# Minibinder against SpaK: substitutions at the interface

The surface that the binder covers mixes strands and loops. One target strand offers its backbone for pairing with a strand of the binder, aromatic side chains form a greasy patch beside it, and acidic side chains are scattered around both. The target is SpaK, the subtilin biosynthesis sensor protein, from unclassified Lachnospiraceae; the sequence used may be one domain of it. Structures and effects alike are computed, judged from predicted complexes at their binding interface, and nothing here has been measured.

Target sequence: MTYTTNNELEHFAFDEAVVDNIRRSFGGDAVHVILDNVRILPENSCNRDIRTMRTNGLDLQLLDAKIENIVEEGYQLYDADFKPYKRVEDRDLPPEEIDDMLVKLRGWQLDNITQEGQLITVHLRGDDHTFRVEIEVKGGSTQSWERFMTLD

Starting design, a minibinder: QRISPLVKLYDPPLIRILSSGRMRIRFRVVDREGNEVVVDIDLSRKEASSPKEALEKAVRIAEELLQ

In silico complex, binder last:
């Protein structure tokens, strides 16, 4: 059985989810973000429980969407006396490196997915690096998954 | 550098605040059996508001995990 919701991004929790894949549809008009370990909040229209559930293999389909950028997130370093001593700036990946980076990001953990207007950002955390995948989305989103699992 | 009597820092801690505002704290400690352990703690802005507070919380979290 496949469960489907439309435009319910806020009815999921993506912290600690794991990205299996971020890809473009073959038609070019959609972006798929395939995620494991996604929590499904009680507010979700398919969630019949009074509690948060979870799933693997959630397909977040972003409609009329384009991957605009991947940013390697910068940071401020502090010494043992808590004084700032080095800053690393954000780095926009060259457009030709985006597809290779999407493959390298498979298996990475999410910090969250945020939306501001038509910009949806997937925040990905690795051991030594943090990336943002910035996606312009004009057509909204669907969320599709196969089962509800308990948090236990 | 000593932040807790039960946890010793053998290397300078790596203290980072990401441009998103998240804080990543990495340090080396000795557990009760004498093993050296690398601890890597990730805190949100809601959990800590300064590098000092972030390190102090990270040490307390490590103490609870290493018991």
């Amino acid at each position: 059985m496949t469960y489907t919701t439309n435009n319910e991004l806020e009815h999921f929790a993506f912290d600690e989810a794991v990205v299996d894949n971020i890809r473009r549809s073959f038609g070019g008009d959609a972006v798929h973000v395939i995620l494991d370990n996604v929590r499904i909040l009680p507010e979700n229209s398919c969630n019949r429980d009074i509690r948060t559930m979870r799933t693997n293999g959630l397909d977040l389909q972003l409609l009329d969407a384009k991957i605009e950028n991947i940013v390697e997130e910068g940071y401020q370093l502090y010494d043992a006396d808590f004084k700032p001593y080095k800053r690393v700036e954000d780095r926009d990946l060259p457009p030709e490196e985006i597809d290779d980076m999407l493959v390298k990001l498979r298996g990475w953990q999410l910090d969250n997915i945020t939306q501001e207007g038509q910009l949806i950002t997937v925040h990905l955390r690795g051991d030594d690096h943090t990336f943002r995948v910035e996606i312009e989305v004009k057509g909204g989103s669907t969320q599709s998954w196969e089962r509800f699992m308990t948090l236990d | 550098q000593r932040i807790s009597p039960l946890v010793k820092l053998y290397d300078p801690p790596l203290i980072r605040i990401l441009s998103s505002g998240r804080m990543r704290i990495r340090f080396r400690v000795v557990d009760r059996e004498g093993n050296e352990v690398v601890v890597d703690i990730d805190l949100s802005r809601k959990e800590a508001s300064s590098p000092k507070e972030a390190l102090e919380k990270a040490v307390r979290i490590a103490e609870e995990l290493l018991q």

In the starting model, strand 2 of the binder runs along the target's Y75-Y78 strand, with I15 and I17 pairing backbone to backbone with Y78 and Q76. The binder's P51, K52 and L55, on helix 1, cover the target's F82. Its arginines on strand 3 face the target's acidic D111 and D128, and its S19 and S20 meet E73. Each variant below is compared with the template, meaning the best design so far.

## 1. L14->I/P51->L

Two substitutions come together here: L14->I on strand 2 and P51->L on helix 1. The variant ranks far worse, and the template is unchanged. In the template, L14 only grazes the target's L77, while P51 rests against Y78 and F82. With both changed, the model finds no placement of the binder that it trusts, so there are no new contacts to read. The pair cannot say which substitution does the damage.

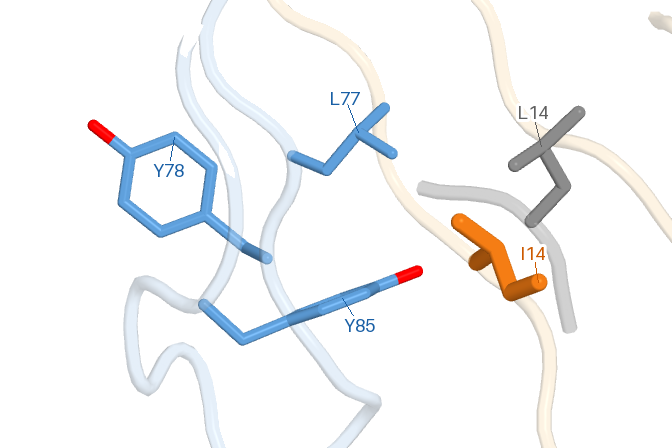
Close-up of L14->I near the target's L77, Y78 and Y85, with the old side chain in gray, the new one in orange and the target's residues in blue. The close-ups each come from a single predicted structure, whose polar contacts are dashed; the description keeps to bonds found in a majority of the models.

## 2. R22->Y

R22->Y, on strand 3, is predicted to be very harmful, and the starting design remains the template. The arginine forms a salt bridge with the target's D111 and lies against it. Tyrosine is large enough to reach across an interface but carries no positive charge to answer the aspartate, which probably contributes to the loss. The predicted complex becomes too uncertain to show what Y22 would touch instead.

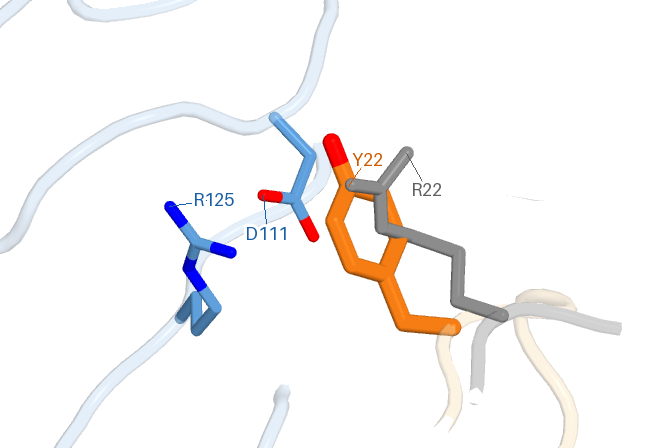
Close-up of R22->Y with the target's D111 and R125.

## 3. P51->R

This variant changes only the helix 1 proline, P51->R. By the model it is much less likely to bind, so it is not carried forward. P51 is a small, nonpolar contact for the target's Y78 and F82. Arginine is both larger and charged, and either property could be a poor match for this aromatic patch. Again the binder has no dependable position in the prediction.

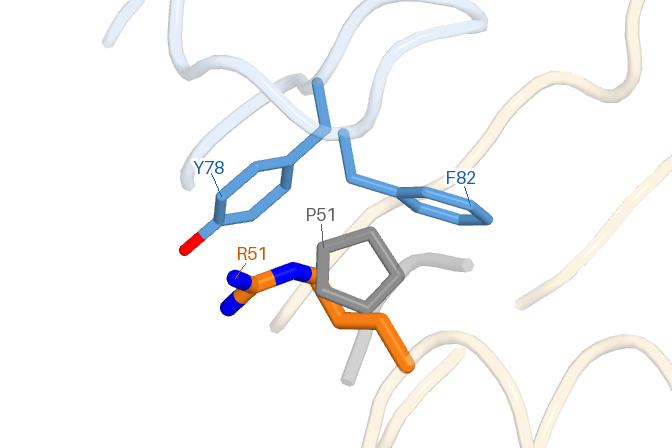
Close-up of P51->R with the target's Y78 and F82.

## 4. L18->W

With L18->W, on strand 2, computed binding goes up, and W18 becomes part of the template. Leucine already lies against the target's E73, Y75 and T130. Tryptophan keeps all three neighbours and adds a hydrogen bond to T130. Its larger, aromatic surface likely suits this spot better. The surroundings shift too: R22 gives up its salt bridge with the target's D111 and instead lies along R125, with a side-chain hydrogen bond to the backbone of G126.

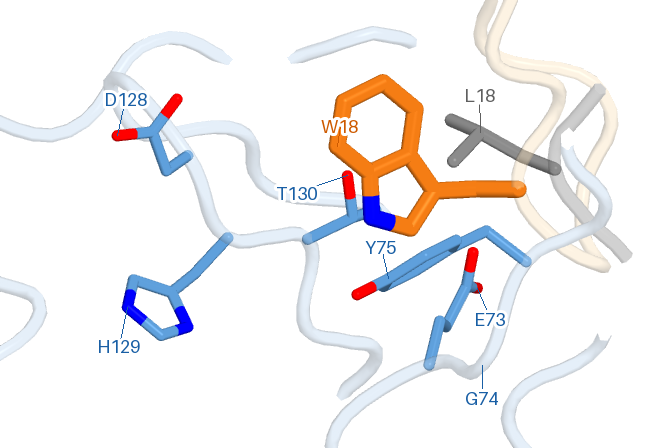
Close-up of L18->W with the target's E73, G74, Y75, D128, H129 and T130.

## 5. R16->S

R16->S, also on strand 2, ranks far worse than the new template and is dropped. The long arginine side chain lies over the target's Y75 and L77. Serine is much shorter and makes only slight contact with Q76 and L77. The lost coverage is the likely reason, even though the model shows compensation nearby: the binder's S19 now touches E73, and its R26 forms a salt bridge with D128.

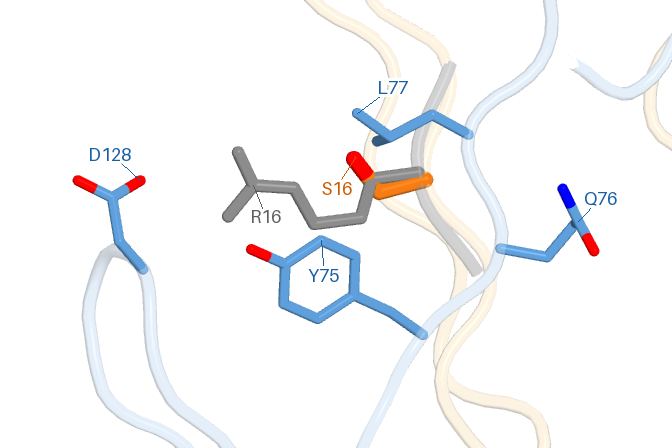
Close-up of R16->S with the target's Y75, Q76, L77 and D128.

## 6. I15->Q/D42->H

I15->Q on strand 2 is paired with D42->H on strand 4. The combination is predicted to be severely harmful, and the template stands. I15 pairs through its backbone with the target's Y78 and lies against Y78 and F82, whereas D42 makes only marginal contact with R125 in this template. A polar glutamine facing two aromatic rings is a plausible culprit, but the substitutions are not separated here. The model offers no reliable pose from which to judge either.

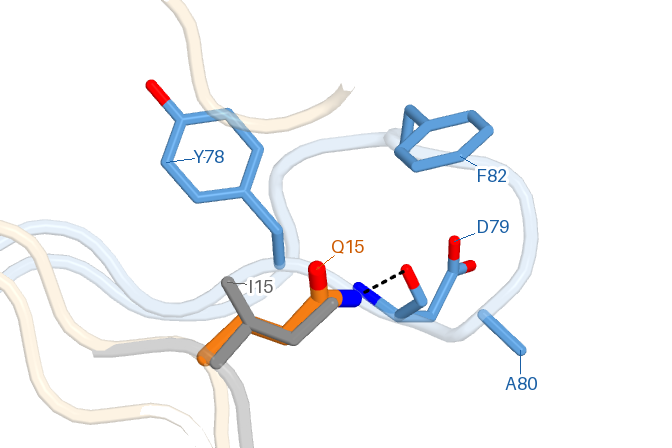
Close-up of I15->Q with the target's Y78, D79, A80 and F82.

## 7. W18->R

Position 18 changes again, this time W18->R. The variant is far less likely to bind, by the model, and W18 is kept. Arginine still touches the target's T130 and hydrogen-bonds to it, and its side chain gains a hydrogen bond to the backbone of D128. What disappears is the contact with E73 and Y75. The result suggests that hydrogen bonds do not replace the broad, nonpolar surface of tryptophan. R22 also moves back to D111, losing its hydrogen bonds to T130 and to the backbones of G126 and H129.

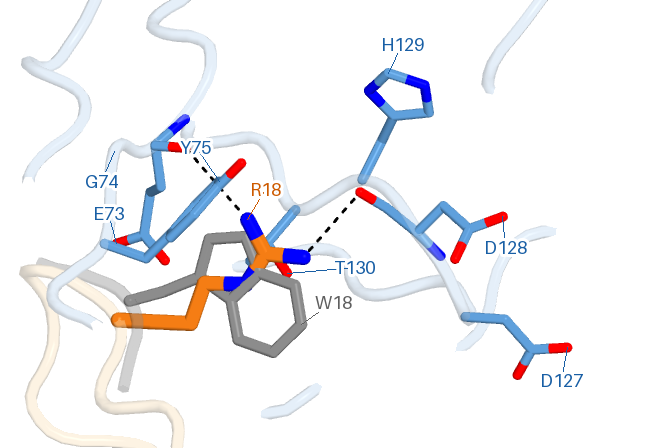
Close-up of W18->R with the target's E73, G74, Y75, D127, D128, H129 and T130.

## 8. I15->F

I15->F tests an aromatic side chain on strand 2, and it ranks worse, though without the collapse seen in some other variants. The template keeps its isoleucine. Phenylalanine preserves the backbone pairing with the target's Y78 and the contacts with Y78 and F82, and it reaches D79 and A80 as well. On paper that is more contact, not less, so the contacts do not explain the drop.

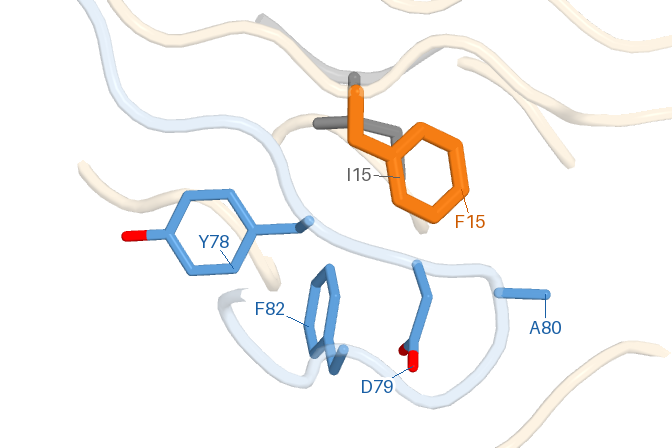
Close-up of I15->F with the target's Y78, D79, A80 and F82.

## 9. R16->K

R16->K is predicted to be helpful, and K16 enters the template. Lysine, like arginine, is long and positively charged. It covers the same target residues, Y75 and L77, and in this model also forms a salt bridge with D128. That added charge pairing may account for the gain.

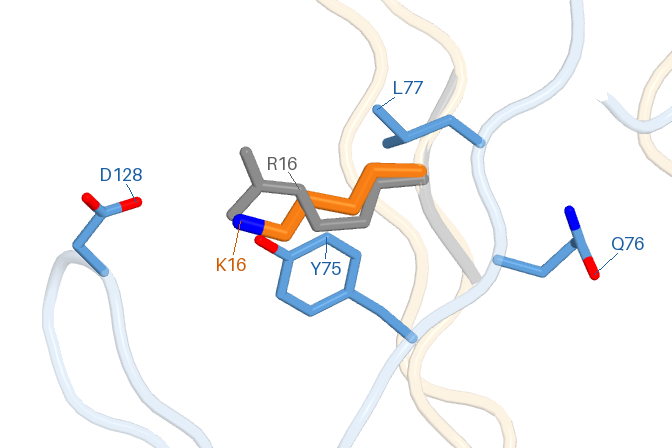
Close-up of R16->K with the target's Y75, Q76, L77 and D128.

## 10. R22->K

The same exchange on strand 3, R22->K, goes the other way: computed binding goes down, and R22 stays. In the current template the arginine lies against the target's R125 and hydrogen-bonds to the T130 side chain and to the backbones of G126 and H129. Lysine keeps the positive charge and the contact with R125, but all of those hydrogen bonds vanish. Arginine can form more of them than lysine can, which probably matters here.

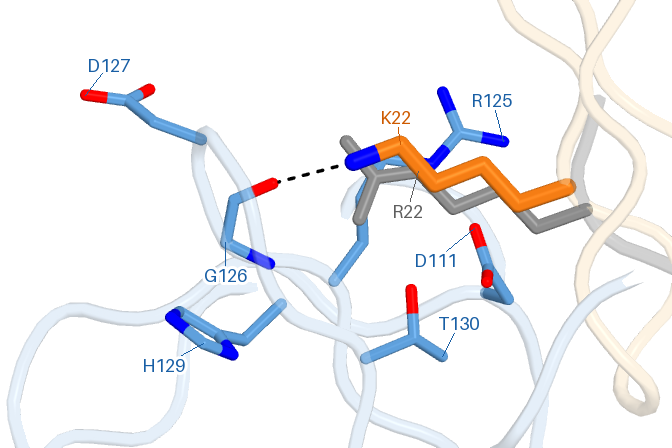
Close-up of R22->K with the target's D111, R125, G126, D127, H129 and T130.

## 11. S20->G

S20->G, in the loop after strand 2, is predicted to be harmless: the variant ranks about level with the template, which is left as it is. Serine meets the target's E73 twice, once through its backbone and once through its side chain. Glycine has no side chain to offer, yet the backbone hydrogen bond persists. The side-chain bond therefore seems to add little, although R22 also gains a hydrogen bond to the backbone of D127 that could offset its loss.

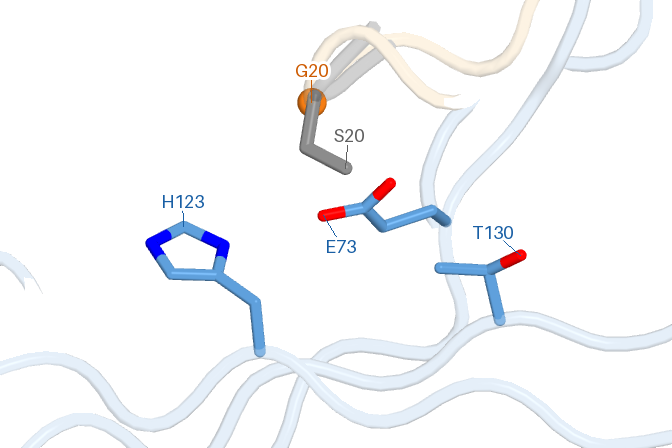
Close-up of S20->G with the target's E73, H123 and T130.

## 12. I17->Q/R45->P

I17->Q on strand 2 is made together with R45->P in a loop. The pair is more likely to bind, by the model, and both substitutions join the template. Q17 keeps the backbone pairing with the target's Q76 and exchanges a nonpolar contact with Y78 for a hydrogen bond to it. Neither R45 nor P45 has a steady contact with the target. Elsewhere, R22 regains its salt bridge with D111 but loses its hydrogen bonds to the backbones of G126 and H129. Since the two were never tried apart, the gain belongs to the pair.

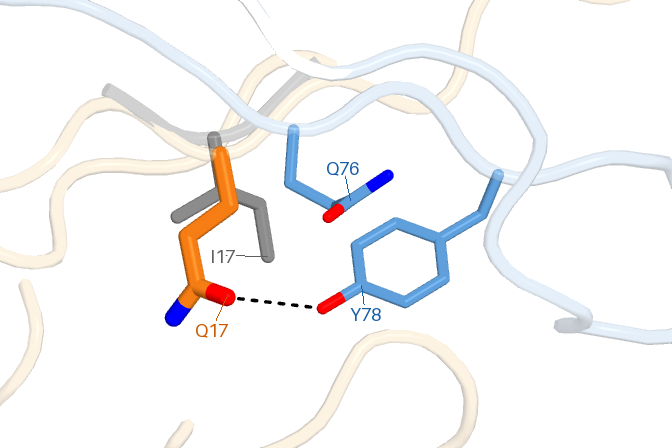
Close-up of I17->Q with the target's Q76 and Y78.

## 13. M23->W/R32->K

Here M23->W on strand 3 accompanies R32->K in a loop. Predicted binding is essentially unchanged, and neither is adopted. M23 has no steady contact with the target, while W23 lies against Y78. Position 32 stays clear of the target either way. The new aromatic contact comes with losses: Q17 drops its hydrogen bond to Y78, and W18 drops the one to T130. On D128, R26 takes over the salt bridge from R24. These changes may roughly cancel.

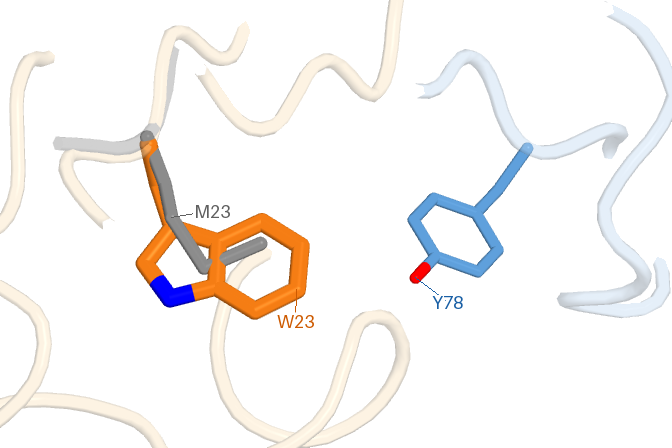
Close-up of M23->W with the target's Y78.

## 14. P51->L

P51->L now appears alone, and it ranks far worse, leaving P51 in the template. This substitution is therefore enough to spoil the prediction without L14->I, at least in this template. Leucine is nonpolar, like proline, so greasiness alone does not satisfy the site by the target's Y78 and F82. Leucine is bulkier, which may be part of the problem, but without a trustworthy pose the contacts cannot settle it.

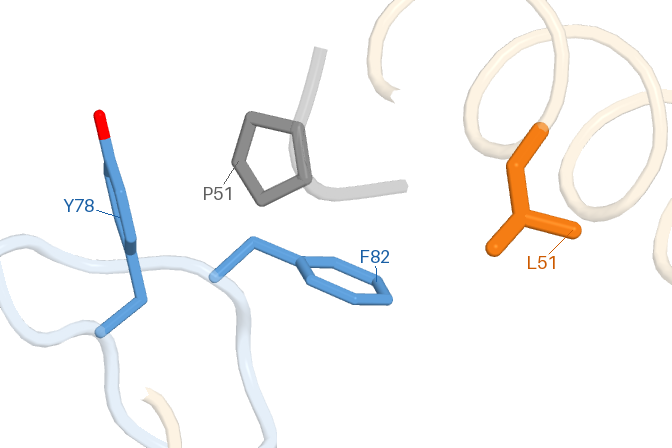
Close-up of P51->L, with the variant laid onto the earlier design's pose, beside the target's Y78 and F82.

## 15. Q1->R

At the very start of the binder chain, Q1->R makes no real difference to the ranking, and the template keeps Q1. The glutamine has no steady contact in this template. Arginine hydrogen-bonds through its side chain to the backbone of the target's A80. One extra polar contact at the chain end apparently counts for little in the prediction.

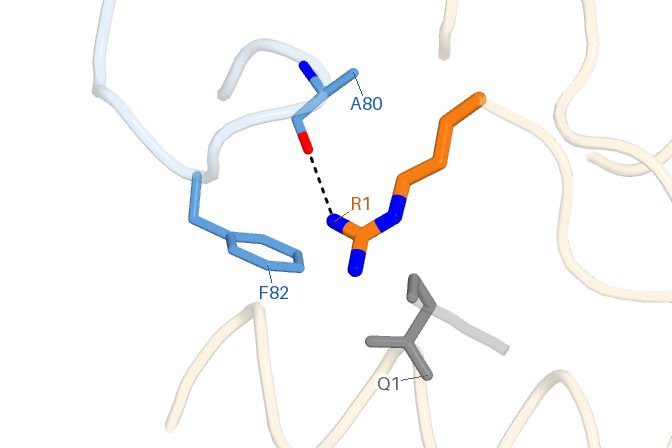
Close-up of Q1->R, with the old binder laid onto the new pose, beside the target's A80 and F82.

## 16. P51->Y

P51->Y puts an aromatic ring at the helix 1 position. It is predicted to be harmful, though less drastically than leucine or arginine there, and proline remains. Y51 still lies against the target's F82 but loses Y78. The binder's P13 picks up contact with A80, which does not make up the difference. The lost contact with Y78 is a reasonable, if partial, explanation.

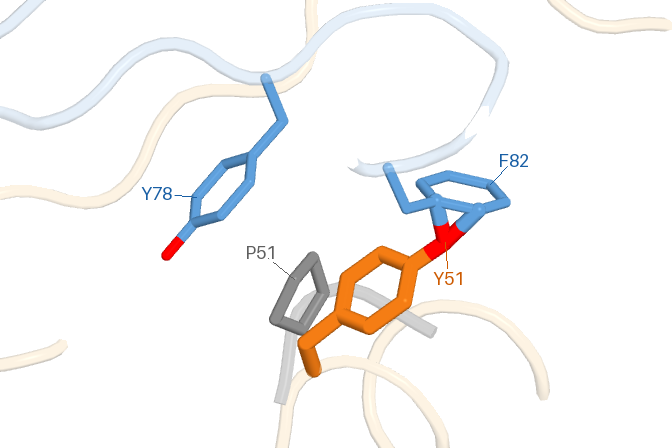
Close-up of P51->Y with the target's Y78 and F82.

## 17. Y10->V/D42->Q

Y10->V, in a loop, and D42->Q, on strand 4, are made together. The variant ranks about even with the template, so neither is taken up. Position 10 has no steady contact before or after. D42 forms a salt bridge with the target's R125, and Q42 replaces it with side-chain hydrogen bonds to the backbones of G126 and D127. K16 regains its salt bridge with D128, while W18 and R22 lose their hydrogen bonds to T130. One polar arrangement seems to stand in for another.

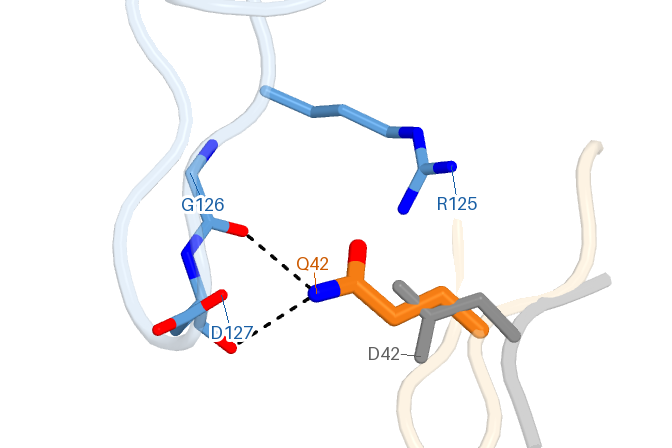
Close-up of D42->Q with the target's R125, G126 and D127.

## 18. S49->K

S49->K lies in a loop away from the target, and computed binding stays about where it was. The template does not change. Neither serine nor lysine has a steady contact, so a neutral result is unsurprising: the added charge has no close partner on the target.

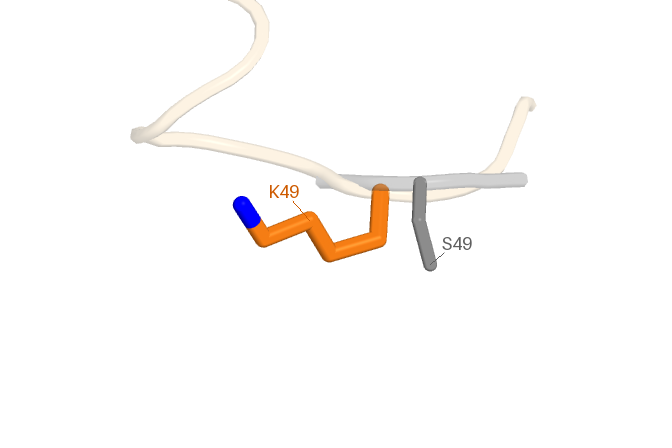
Close-up of S49->K, where no target residue is close enough to be drawn.

## The final design

The best design overall is the template from variant 12, which carries R16->K, I17->Q, L18->W and R45->P. By the model it ranks far better than the starting design, with a confidently predicted interface.

Final design: QRISPLVKLYDPPLIKQWSSGRMRIRFRVVDREGNEVVVDIDLSPKEASSPKEALEKAVRIAEELLQ

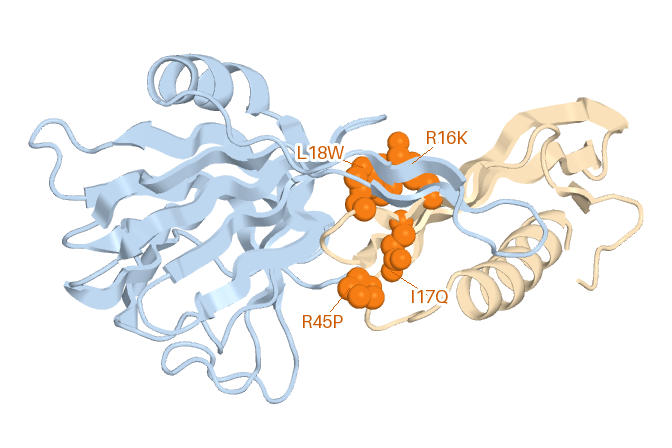
The whole final complex, with the target in pale blue, the binder in pale orange and the side chains that differ from the start as orange spheres.

## What this target wants from a binder

The predictions favor a binder strand laid along the target's Y75-Y78 strand, with a different kind of side chain at each position. Position 18 favors a large aromatic: tryptophan ranks above leucine, and arginine falls far behind, despite its hydrogen bonds. Position 16 favors a long, positively charged chain that covers Y75 and L77. Lysine ranks above arginine, and serine is much too short. The salt bridge from K16 to D128 comes and goes between models, so it is a less certain part of the lesson.

Position 15 favors isoleucine against Y78 and F82. Phenylalanine ranks worse for reasons the contacts do not show, and glutamine fails only in company with D42->H. At position 17, glutamine is a promising partner for Y78, but its benefit is not separated from that of R45->P.

On strand 3, position 22 favors arginine. It sits among D111, R125 and T130, where tyrosine loses the charge and lysine loses hydrogen bonds. On helix 1, proline at position 51 is the safest choice beside Y78 and F82: leucine and arginine are strongly disfavored, and tyrosine is disfavored less severely.

Other places look more forgiving. The side chain of S20 appears dispensable, and a polar glutamine seems acceptable at position 42 when paired with Y10->V. Changes at positions 1 and 49 barely register. The contacts of S19, R24, K52 and L55 look useful in the final model, but no substitution tests them.

The main things to avoid are shortening the side chain at position 16, giving up the aromatic surface at 18, removing the positive charge at 22 and replacing the proline at 51. Adding contacts is no guarantee either, since I15->F gains neighbours and still ranks worse.